# Reading a Lectin-Domain Surface Through a Helical Minibinder

What does a small helical protein need in order to hold a surface that is mostly greasy, but has an acidic residue at one edge and exposed backbone at the other? That is the problem posed by this site on the SUEL-type lectin domain-containing protein from Poeciliinae, shown here as a sequence that may be one domain of it. The structures and outcomes described here are all computed by a structure prediction model; none was measured in a laboratory.

Target sequence: SSPTIRSVVACEESMAGLVCAENEPITVISATYGRSDQTTCSNGIPDDQTKNTDCAMKTNLVVQRIRRCEGQFLCPVFVSSSVFGDPCVGTYKYLEVKYICECE

Starting binder sequence: DDALFKELEKLLKKAEKKRKKLKKKAGKDNKSKVRKFNRKFRSAQYWFSMIKRYRKRGANVTKAMKILINFMKTVLAQ

Predicted complex (target, then binder):
């Protein structure tokens, strides 16, 4: 059967990463930087910074940057508009990555 | 958090000592084991260097530290 899709969410100005076992390198399924709901990464954030949920990078630059983790088993990621560009100024953003760990 | 950072420093020091022991025992039969350990250790060092850099800038590195601590414990259990 198919390997389990893993998900990581990291808020703006935080560091997280993708983790697999050594024999199961990372394969990236999708990556988005922006905001698509009001509740993710909203703790302590003013409402006017979380209400725009139509906020996403339209280019594949986010996915391309995260795909540099492919083939690795431990890959750190820093989340910032300085890294990805800013698709919606004034909105508090987050990165969501979906990936799998699978044998080659 | 300072406690997580200190734990990471300790775990990396233990891993360096284990790396040196494995290198001293390196013979024809365990080169692959040494190479696999070195790869894990270098990945962890890189991850820790990024933690240090972004922590210094005031970024939230707590999740990253917890992930690396867990990774280091599995490396040292080998």
């Amino acid at each position: 059967s198919s390997p389990t899709i893993r998900s990581v969410v990291a808020c703006e100005e935080s560091m997280a990463g993708l983790v697999c076992a050594e024999n199961e390198p990372i394969t990236v399924i999708s990556a988005t930087y922006g905001r698509s709901d009001q509740t993710t990464c909203s703790n302590g954030i003013p409402d006017d910074q979380t209400k725009n949920t139509d906020c996403a990078m339209k280019t594949n630059l986010v996915v391309q940057r995260i795909r540099r983790c492919e083939g690795q088993f431990l890959c750190p990621v820093f989340v910032s508009s300085s890294v990805f560009g800013d698709p919606c100024v004034g909105t508090y953003k987050y990165l969501e990555v979906k990936y799998i760990c699978e044998c080659e | 958090d300072d406690a997580l950072f200190k734990e990471l420093e300790k775990l990396l020091k233990k891993a360096e000592k284990k790396r040196k022991k494995l290198k001293k025992k390196a013979g024809k039969d365990n080169k692959s084991k040494v190479r696999k350990f070195n790869r894990k250790f270098r990945s962890a060092q890189y991850w820790f260097s990024m933690i240090k850099r972004y922590r210094k800038r005031g970024a939230n590195v707590t999740k990253a530290m917890k992930i690396l601590i867990n990774f280091m414990k599995t490396v040292l259990a080998q």

On the target, M15, V19, L74, P76 and F78 offer hydrophobic surface, F73 adds an aromatic ring, and E22 carries a negative charge. The strand residues around E13 and M15 also present backbone groups that can hydrogen-bond. The starting binder, a minibinder of 78 residues, covers this site with helix 2, helix 3 and the loop between them. In its model, W47 of helix 2 lies over M15, G17, L74, C75 and P76, K40 forms a salt bridge with E22, and N60 in the loop pairs backbone to backbone with E13 and M15.

## The centre of helix 2

What happens when the large aromatic residue at the centre of helix 2 becomes a smaller one, W47F?

The replacement is predicted to destabilize the complex, so the starting design remains the running best. W47 touches five target residues, from M15 to P76. With F47 the model gives no trustworthy placement of the binder, so there are no new contacts to compare. Phenylalanine is still aromatic and hydrophobic but smaller, and lost coverage may be the reason, at least in this sequence background.

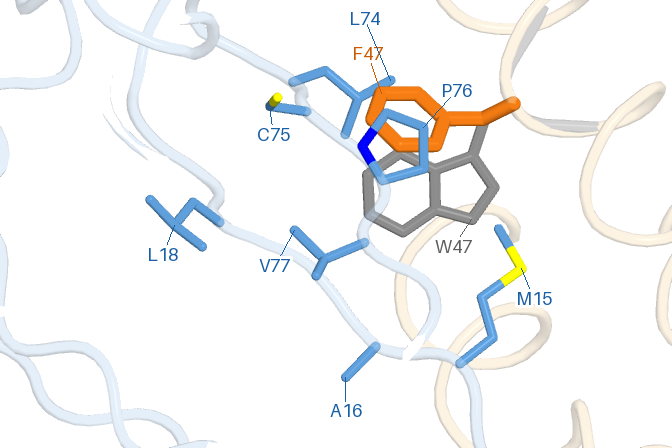
Close-up of W47F, with the variant laid onto the earlier design's pose, near M15, A16, L18, L74, C75, P76 and V77 of the target; the old side chain is gray, the new one orange and the target's residues blue. Throughout, dashed lines are the polar contacts of just the one model drawn; a bond that most other predictions lack is treated as absent in the text.

## Helix 2 and the connecting loop

Can three replacements at once, R39W and S43K on helix 2 and N60Y in the loop, improve the fit?

Together they are predicted to stabilize the complex, and this design becomes the running best. W39 still rests on the target's F73, as R39 did. At position 43, contact moves from L74 to F73. Y60 keeps everything N60 had: the backbone hydrogen bonds with E13 and M15, and packing against S14. These modest shifts do not explain the gain, and no single replacement can be credited with it.

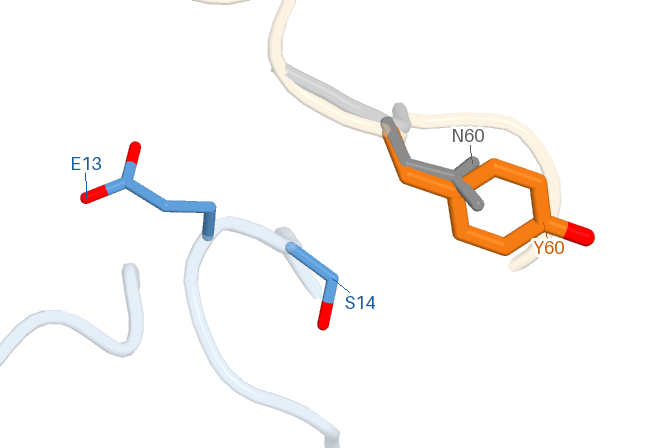
Close-up of N60Y beside E13 and S14 of the target.

What if helix 2 and the loop both become more polar, through M50Q and Y60D?

This pair, too, is predicted to stabilize the complex, and it is carried forward as the running best. Q50 keeps the contact with M15 but gives up the one M50 made with P76, while W47 loses its contact with M15. D60 preserves the loop's backbone pairing and its packing on S14. Elsewhere, A64 on helix 3 gains a backbone hydrogen bond with M15. That added bond may contribute to the result, though the two replacements cannot be separated.

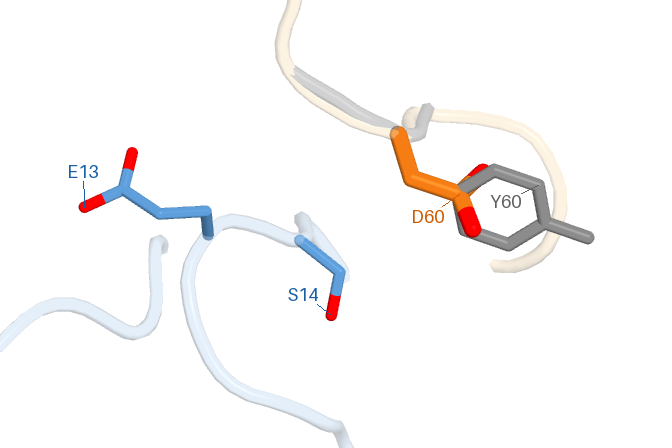
Close-up of Y60D beside E13 and S14 of the target.

Does the site accept hydrophobic side chains at two polar positions, K36V on helix 2 and D60F in the loop?

The combination is predicted to destabilize the complex, and the running best keeps K36 and D60. K36 makes only marginal contact with E22, and V36 makes no lasting contact with the target at all. F60 retains the backbone bonds with E13 and M15 and the packing on S14, while W47 regains M15. One likely factor is charge: lysine can complement the acidic E22, and valine cannot. What F60 contributes remains unresolved.

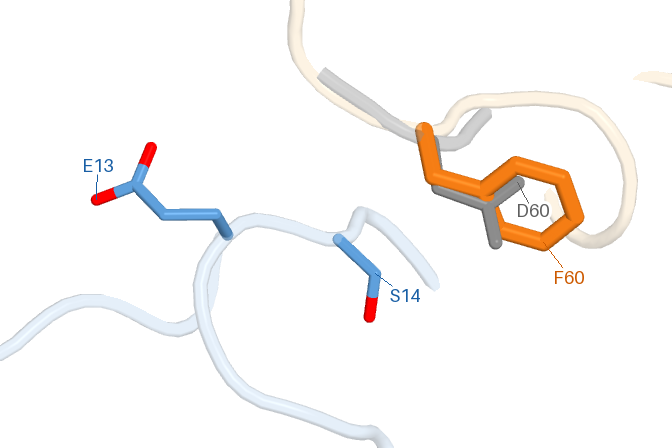
Close-up of D60F beside E13 and S14 of the target.

## The inner face of helix 3

How does the site respond to two acidic residues on helix 3, A64E and I67E, accompanied by Q78F at the chain's end?

This design is predicted to destabilize the complex by a large margin, and the running best is unchanged. Before the replacements, A64 packs on M15 and shares a backbone hydrogen bond with it, I67 packs on V19, and Q78 has no steady contact. Afterwards the model finds no reliable pose. Placing negative charges against hydrophobic M15 and V19 is a plausible cause, although Q78F came along and the three were not tested apart.

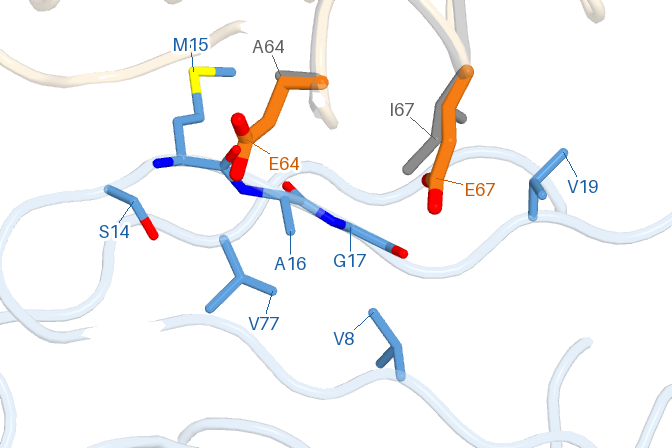
Close-up of A64E and I67E, with the variant laid onto the earlier design's pose, near V8, S14, M15, A16, G17, V19 and V77 of the target.

## The acidic edge and the strand surface

Can the partner for E22 be moved along helix 2, with W39R and K40Q, while Y54F removes a hydroxyl group further down?

The trio is predicted to stabilize the complex, and it becomes the running best. R39, restored to its starting identity, now packs on E22 and F73 and takes over the salt bridge with E22 that K40 had made. Q40 still packs on both of those target residues. F54 keeps F78 and adds M15, K36 now packs on E22, and K43 gains a hydrogen bond to Q72. Arginine's positive charge suits E22, which may be part of the benefit, but the gain belongs to the group.

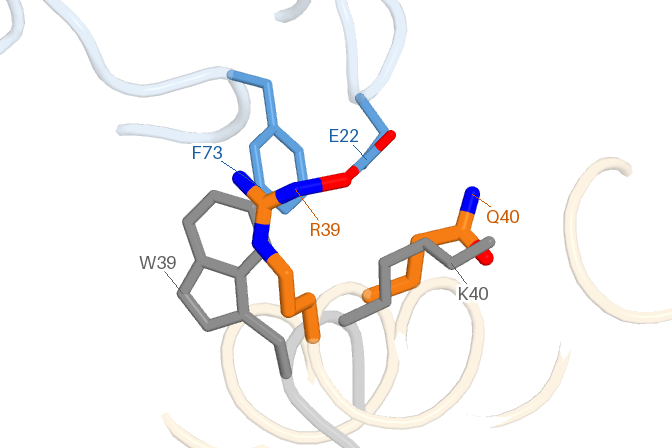
Close-up of W39R and K40Q beside E22 and F73 of the target.

With the surroundings changed, what does W47F do when it is tried again?

This time the same replacement is predicted to stabilize the complex, and F47 enters the running best. W47 had packed on A16, G17, V19, L74, C75 and P76; F47 covers M15, G17, L74, C75 and P76. Around it, Q50 shifts from M15 to P76, and A64 and I67 both gain A16. R39 loses its packing on E22 and F73, though its salt bridge with E22 remains. The smaller ring may let its neighbors settle closer in this background, but the contacts do not show which earlier replacement made the difference.

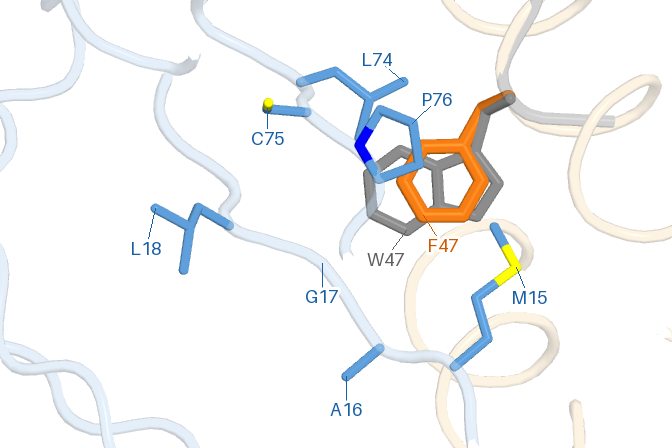
Close-up of W47F near M15, A16, G17, L18, L74, C75 and P76 of the target.

Would more hydrophobic surface on helix 2 help, through Q40W and Q50V?

The pair is predicted to destabilize the complex strongly, so both glutamines stay in the running best. W40 packs on E22 and F73 just as Q40 does, and V50 keeps P76 while adding M15. On contacts alone this looks no poorer than before. A bulky, largely nonpolar tryptophan beside the charged E22 could be unfavorable, but that is only a guess, and V50 may share the blame.

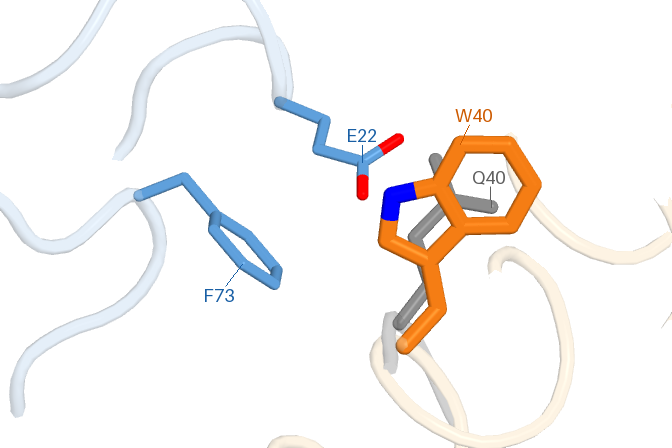
Close-up of Q40W beside E22 and F73 of the target.

## From helix 2 across to helix 3

Can the hydrophobic character of both helices be reworked with A44L, K63L and F71M?

These three are predicted to destabilize the complex, and the running best stands. L44 grazes L74 no more firmly than A44 did, and M71 matches F71 by packing on F73 and L74. The clearer change is at position 63: K63 hydrogen-bonds through its side chain to the backbone of V9 and packs on A16, while L63 keeps only A16. K43 also loses its contact with L74. Leucine's side chain cannot hydrogen-bond, so the missing link to V9 is a reasonable suspect.

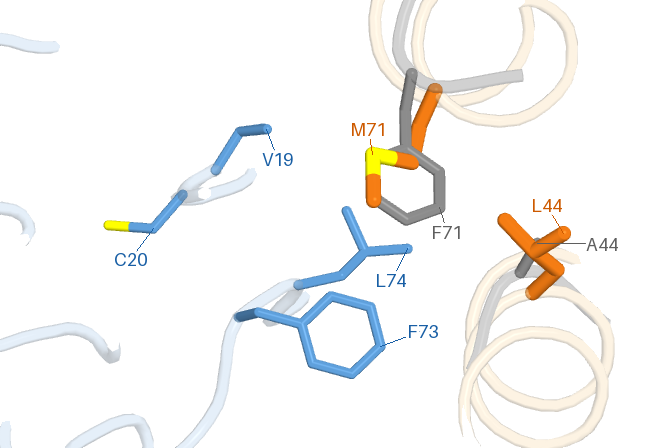
Close-up of A44L and F71M near V19, C20, F73 and L74 of the target.

What if three positions along helix 2 change together, Y46R, Q50Y and F54R?

The complex is predicted to be about as stable as before, so the running best is kept. R46 loses the contact Y46 made with P76, whereas Y50 holds P76 and gains M15. R54 still packs on M15 and F78, as F54 does. The larger side chain at position 50 may offset what is lost at 46, but only separate tests could show whether effects are cancelling.

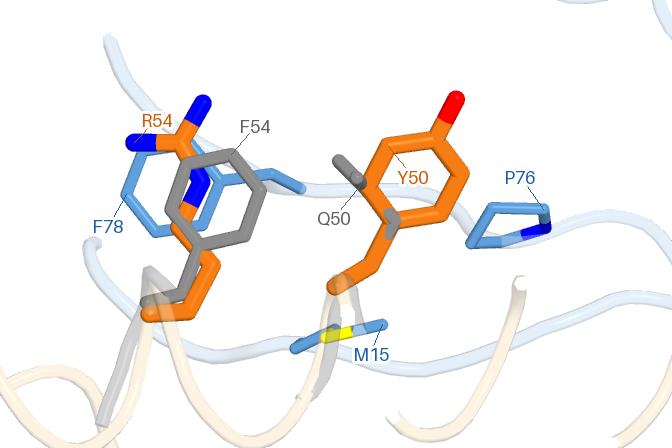
Close-up of Q50Y and F54R near M15, P76 and F78 of the target.

How much change can the loop and the start of helix 3 absorb, with V61P and A64Q there and Q50K on helix 2?

A large destabilization of the complex is predicted, and none of the three is adopted. In the running best, Q50 packs on P76, V61 on M15, and A64 on M15 and A16, with a backbone hydrogen bond to M15 as well. The variant yields no dependable pose. A64Q puts a larger, polar side chain where a small one sits close to the target, which may be one cause; the contributions of P61 and K50 cannot be told apart from it.

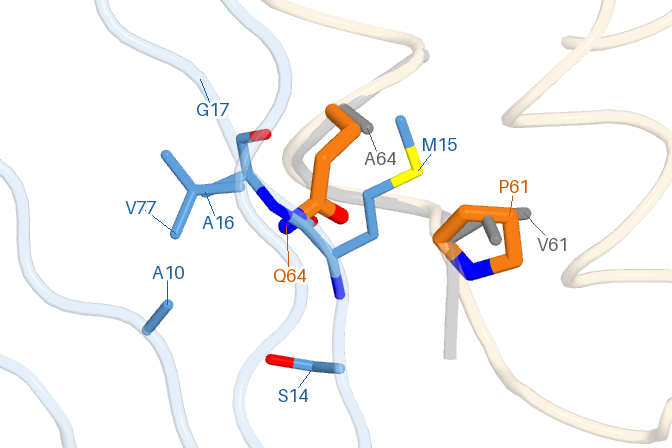
Close-up of V61P and A64Q, with the variant laid onto the earlier design's pose, near A10, S14, M15, A16, G17 and V77 of the target.

## The side of helix 2 facing L74 and P76

Do longer polar side chains work at neighboring turns of helix 2, as A44R and Y46Q?

Predicted stability falls sharply: the pair is expected to destabilize the complex by a wide margin, and the running best holds. R44 merely grazes L74, like the alanine before it. Q46 loses Y46's packing on P76, and F47 loses M15, while Q40 gains a hydrogen bond to E22. Glutamine lacks tyrosine's aromatic ring, which may matter against P76, but A44R could be equally responsible.

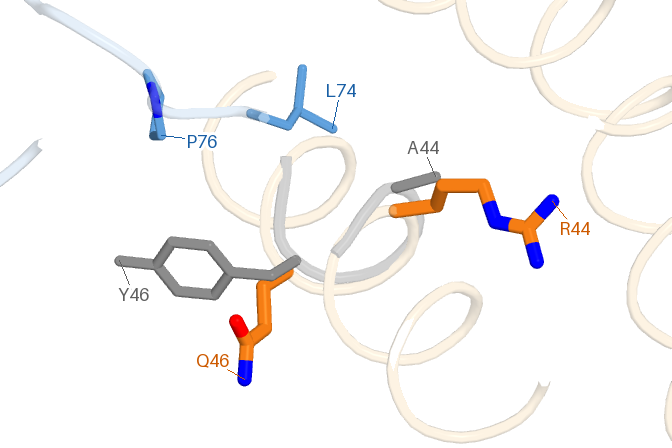
Close-up of A44R and Y46Q near L74 and P76 of the target.

What follows from R39Y, K43P and Y46F, three replacements on the same helix?

The design is predicted to destabilize the complex greatly, and it is set aside. The binder also adopts a different pose. R39's salt bridge with E22 is gone; Y39 instead packs on the target's C11 and Y92, with a hydrogen bond from its backbone to S14 and one from its side chain to the backbone of N43. P43 only grazes S14 and M15, where K43 had bonded to Q72 and packed on F73 and L74. F46 brushes V19 rather than packing on P76. Proline commonly disrupts helices, so K43P is a likely contributor, not a proven one.

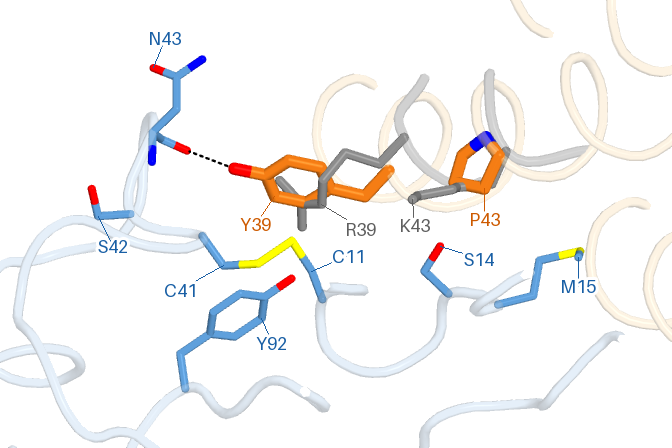
Close-up of R39Y and K43P, with the old binder laid onto the new pose, near C11, S14, M15, C41, S42, N43 and Y92 of the target.

What does the lysine at position 43 contribute by itself, if K43A is the only change?

Its removal is predicted to destabilize the complex by a large margin, so K43 stays. K43 hydrogen-bonds to Q72 and packs on F73 and L74; with A43, the model no longer offers a credible pose. Because nothing else changes, the effect can be assigned to this position. Alanine is short and nonpolar, and probably cannot replace both the polar link and the packing.

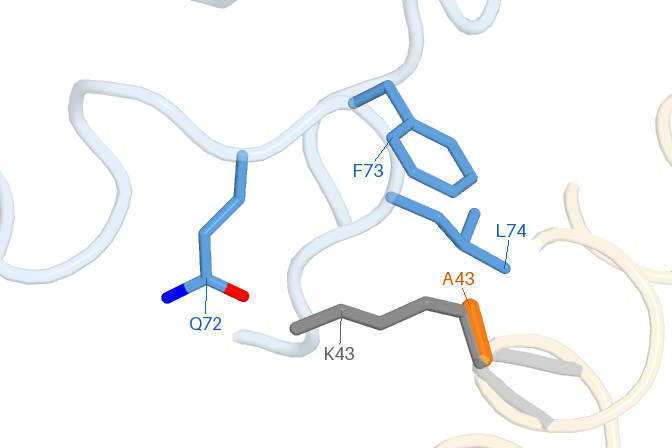
Close-up of K43A, with the variant laid onto the earlier design's pose, near Q72, F73 and L74 of the target.

Can the helix manage with K43L, F47G and I51L together?

Again the complex is predicted to be heavily destabilized, and the running best is untouched. K43 supplies the contacts with Q72, F73 and L74, F47 covers M15, G17, L74, C75 and P76, and I51 packs on M15. No convincing pose survives the replacements. Glycine has no side chain with which to cover the hydrophobic surface under F47, a probable weakness, though the other two changes prevent a firm assignment.

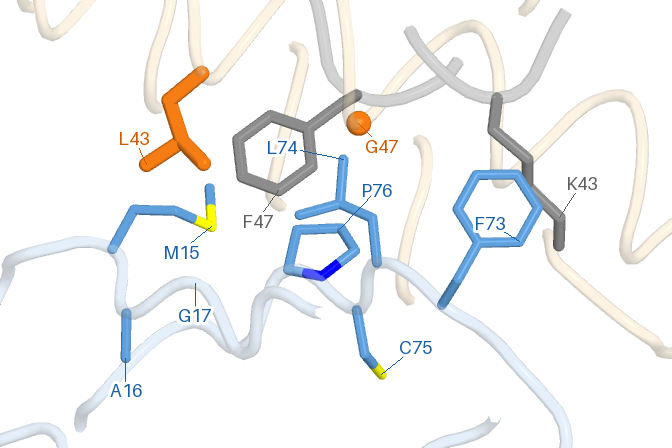
Close-up of K43L and F47G near M15, A16, G17, F73, L74, C75 and P76 of the target.

And how does the site respond to A44R, Y46F and F54Q?

They are predicted to destabilize the complex by a large amount, leaving the running best in place. Yet F46 still packs on P76, and Q54 still packs on M15 and F78. R44 only skims L74, Q40 gains a hydrogen bond to E22, and Q50 gains M15; the one listed loss is K43's contact with L74. The contacts therefore do not account for the size of the drop. Swapping an aromatic ring for polar glutamine at 54 may play a part.

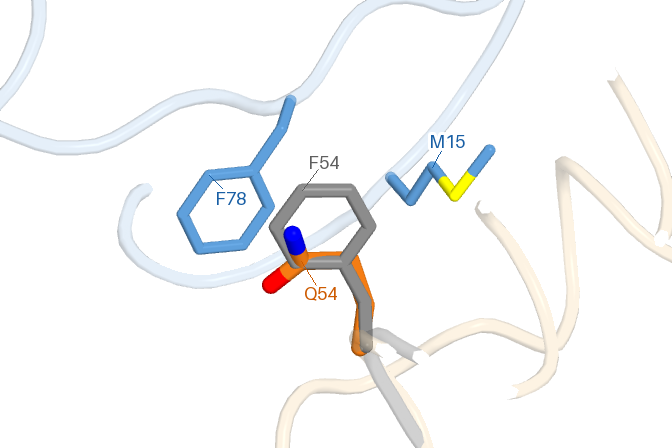
Close-up of F54Q near M15 and F78 of the target.

## The whole interface

Which design is the overall best? It is the one that took in W47F on the second attempt. Compared with the start it carries K40Q, S43K, W47F, M50Q, Y54F and N60D, and it is predicted to form a far more stable complex.

Final binder sequence: DDALFKELEKLLKKAEKKRKKLKKKAGKDNKSKVRKFNRQFRKAQYFFSQIKRFRKRGADVTKAMKILINFMKTVLAQ

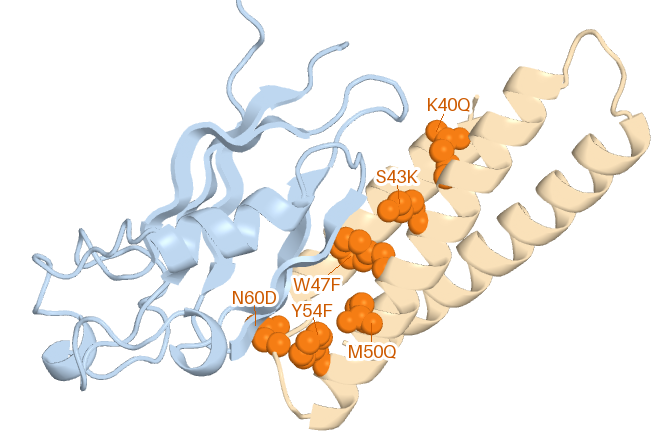
The whole final complex, with the target in pale blue, the binder in pale orange, and the side chains that differ from the start as orange spheres.

## What this target wants from a binder

What do the predictions favor at the centre? An aromatic residue at 47, over the surface from M15 to P76. Phenylalanine is favored in the final background but not in the starting one, so a replacement that fails once can merit another test after its neighbors change. I51 and F54 extend this hydrophobic contact, although 54 also accepted arginine in a combination predicted to be neutral.

What suits the acidic edge? Positive charge near E22, from R39 and K36, with the polar Q40 alongside. K43 has the clearest support, since changing it alone was predicted to be very costly; serine served there only in the weaker starting design. Y46 is less certain: losing its contact with P76 appeared in both a neutral and a strongly unfavorable combination.

What should the loop and helix 3 provide? Backbone pairing with E13 and M15 at position 60, where asparagine, tyrosine and aspartate all keep the bonds, and so does phenylalanine in a less favorable combination. Beyond it, the predictions favor V61, a small A64, a hydrophobic I67, and K63 reaching the backbone of V9.

What is best avoided? Acidic residues on the inner face of helix 3, proline at 43, and glycine at 47 all appear in strongly unfavorable designs, as does A44R twice, though always in company. Contact counts alone are a poor guide: several designs kept most of their contacts and were still predicted to be much less stable.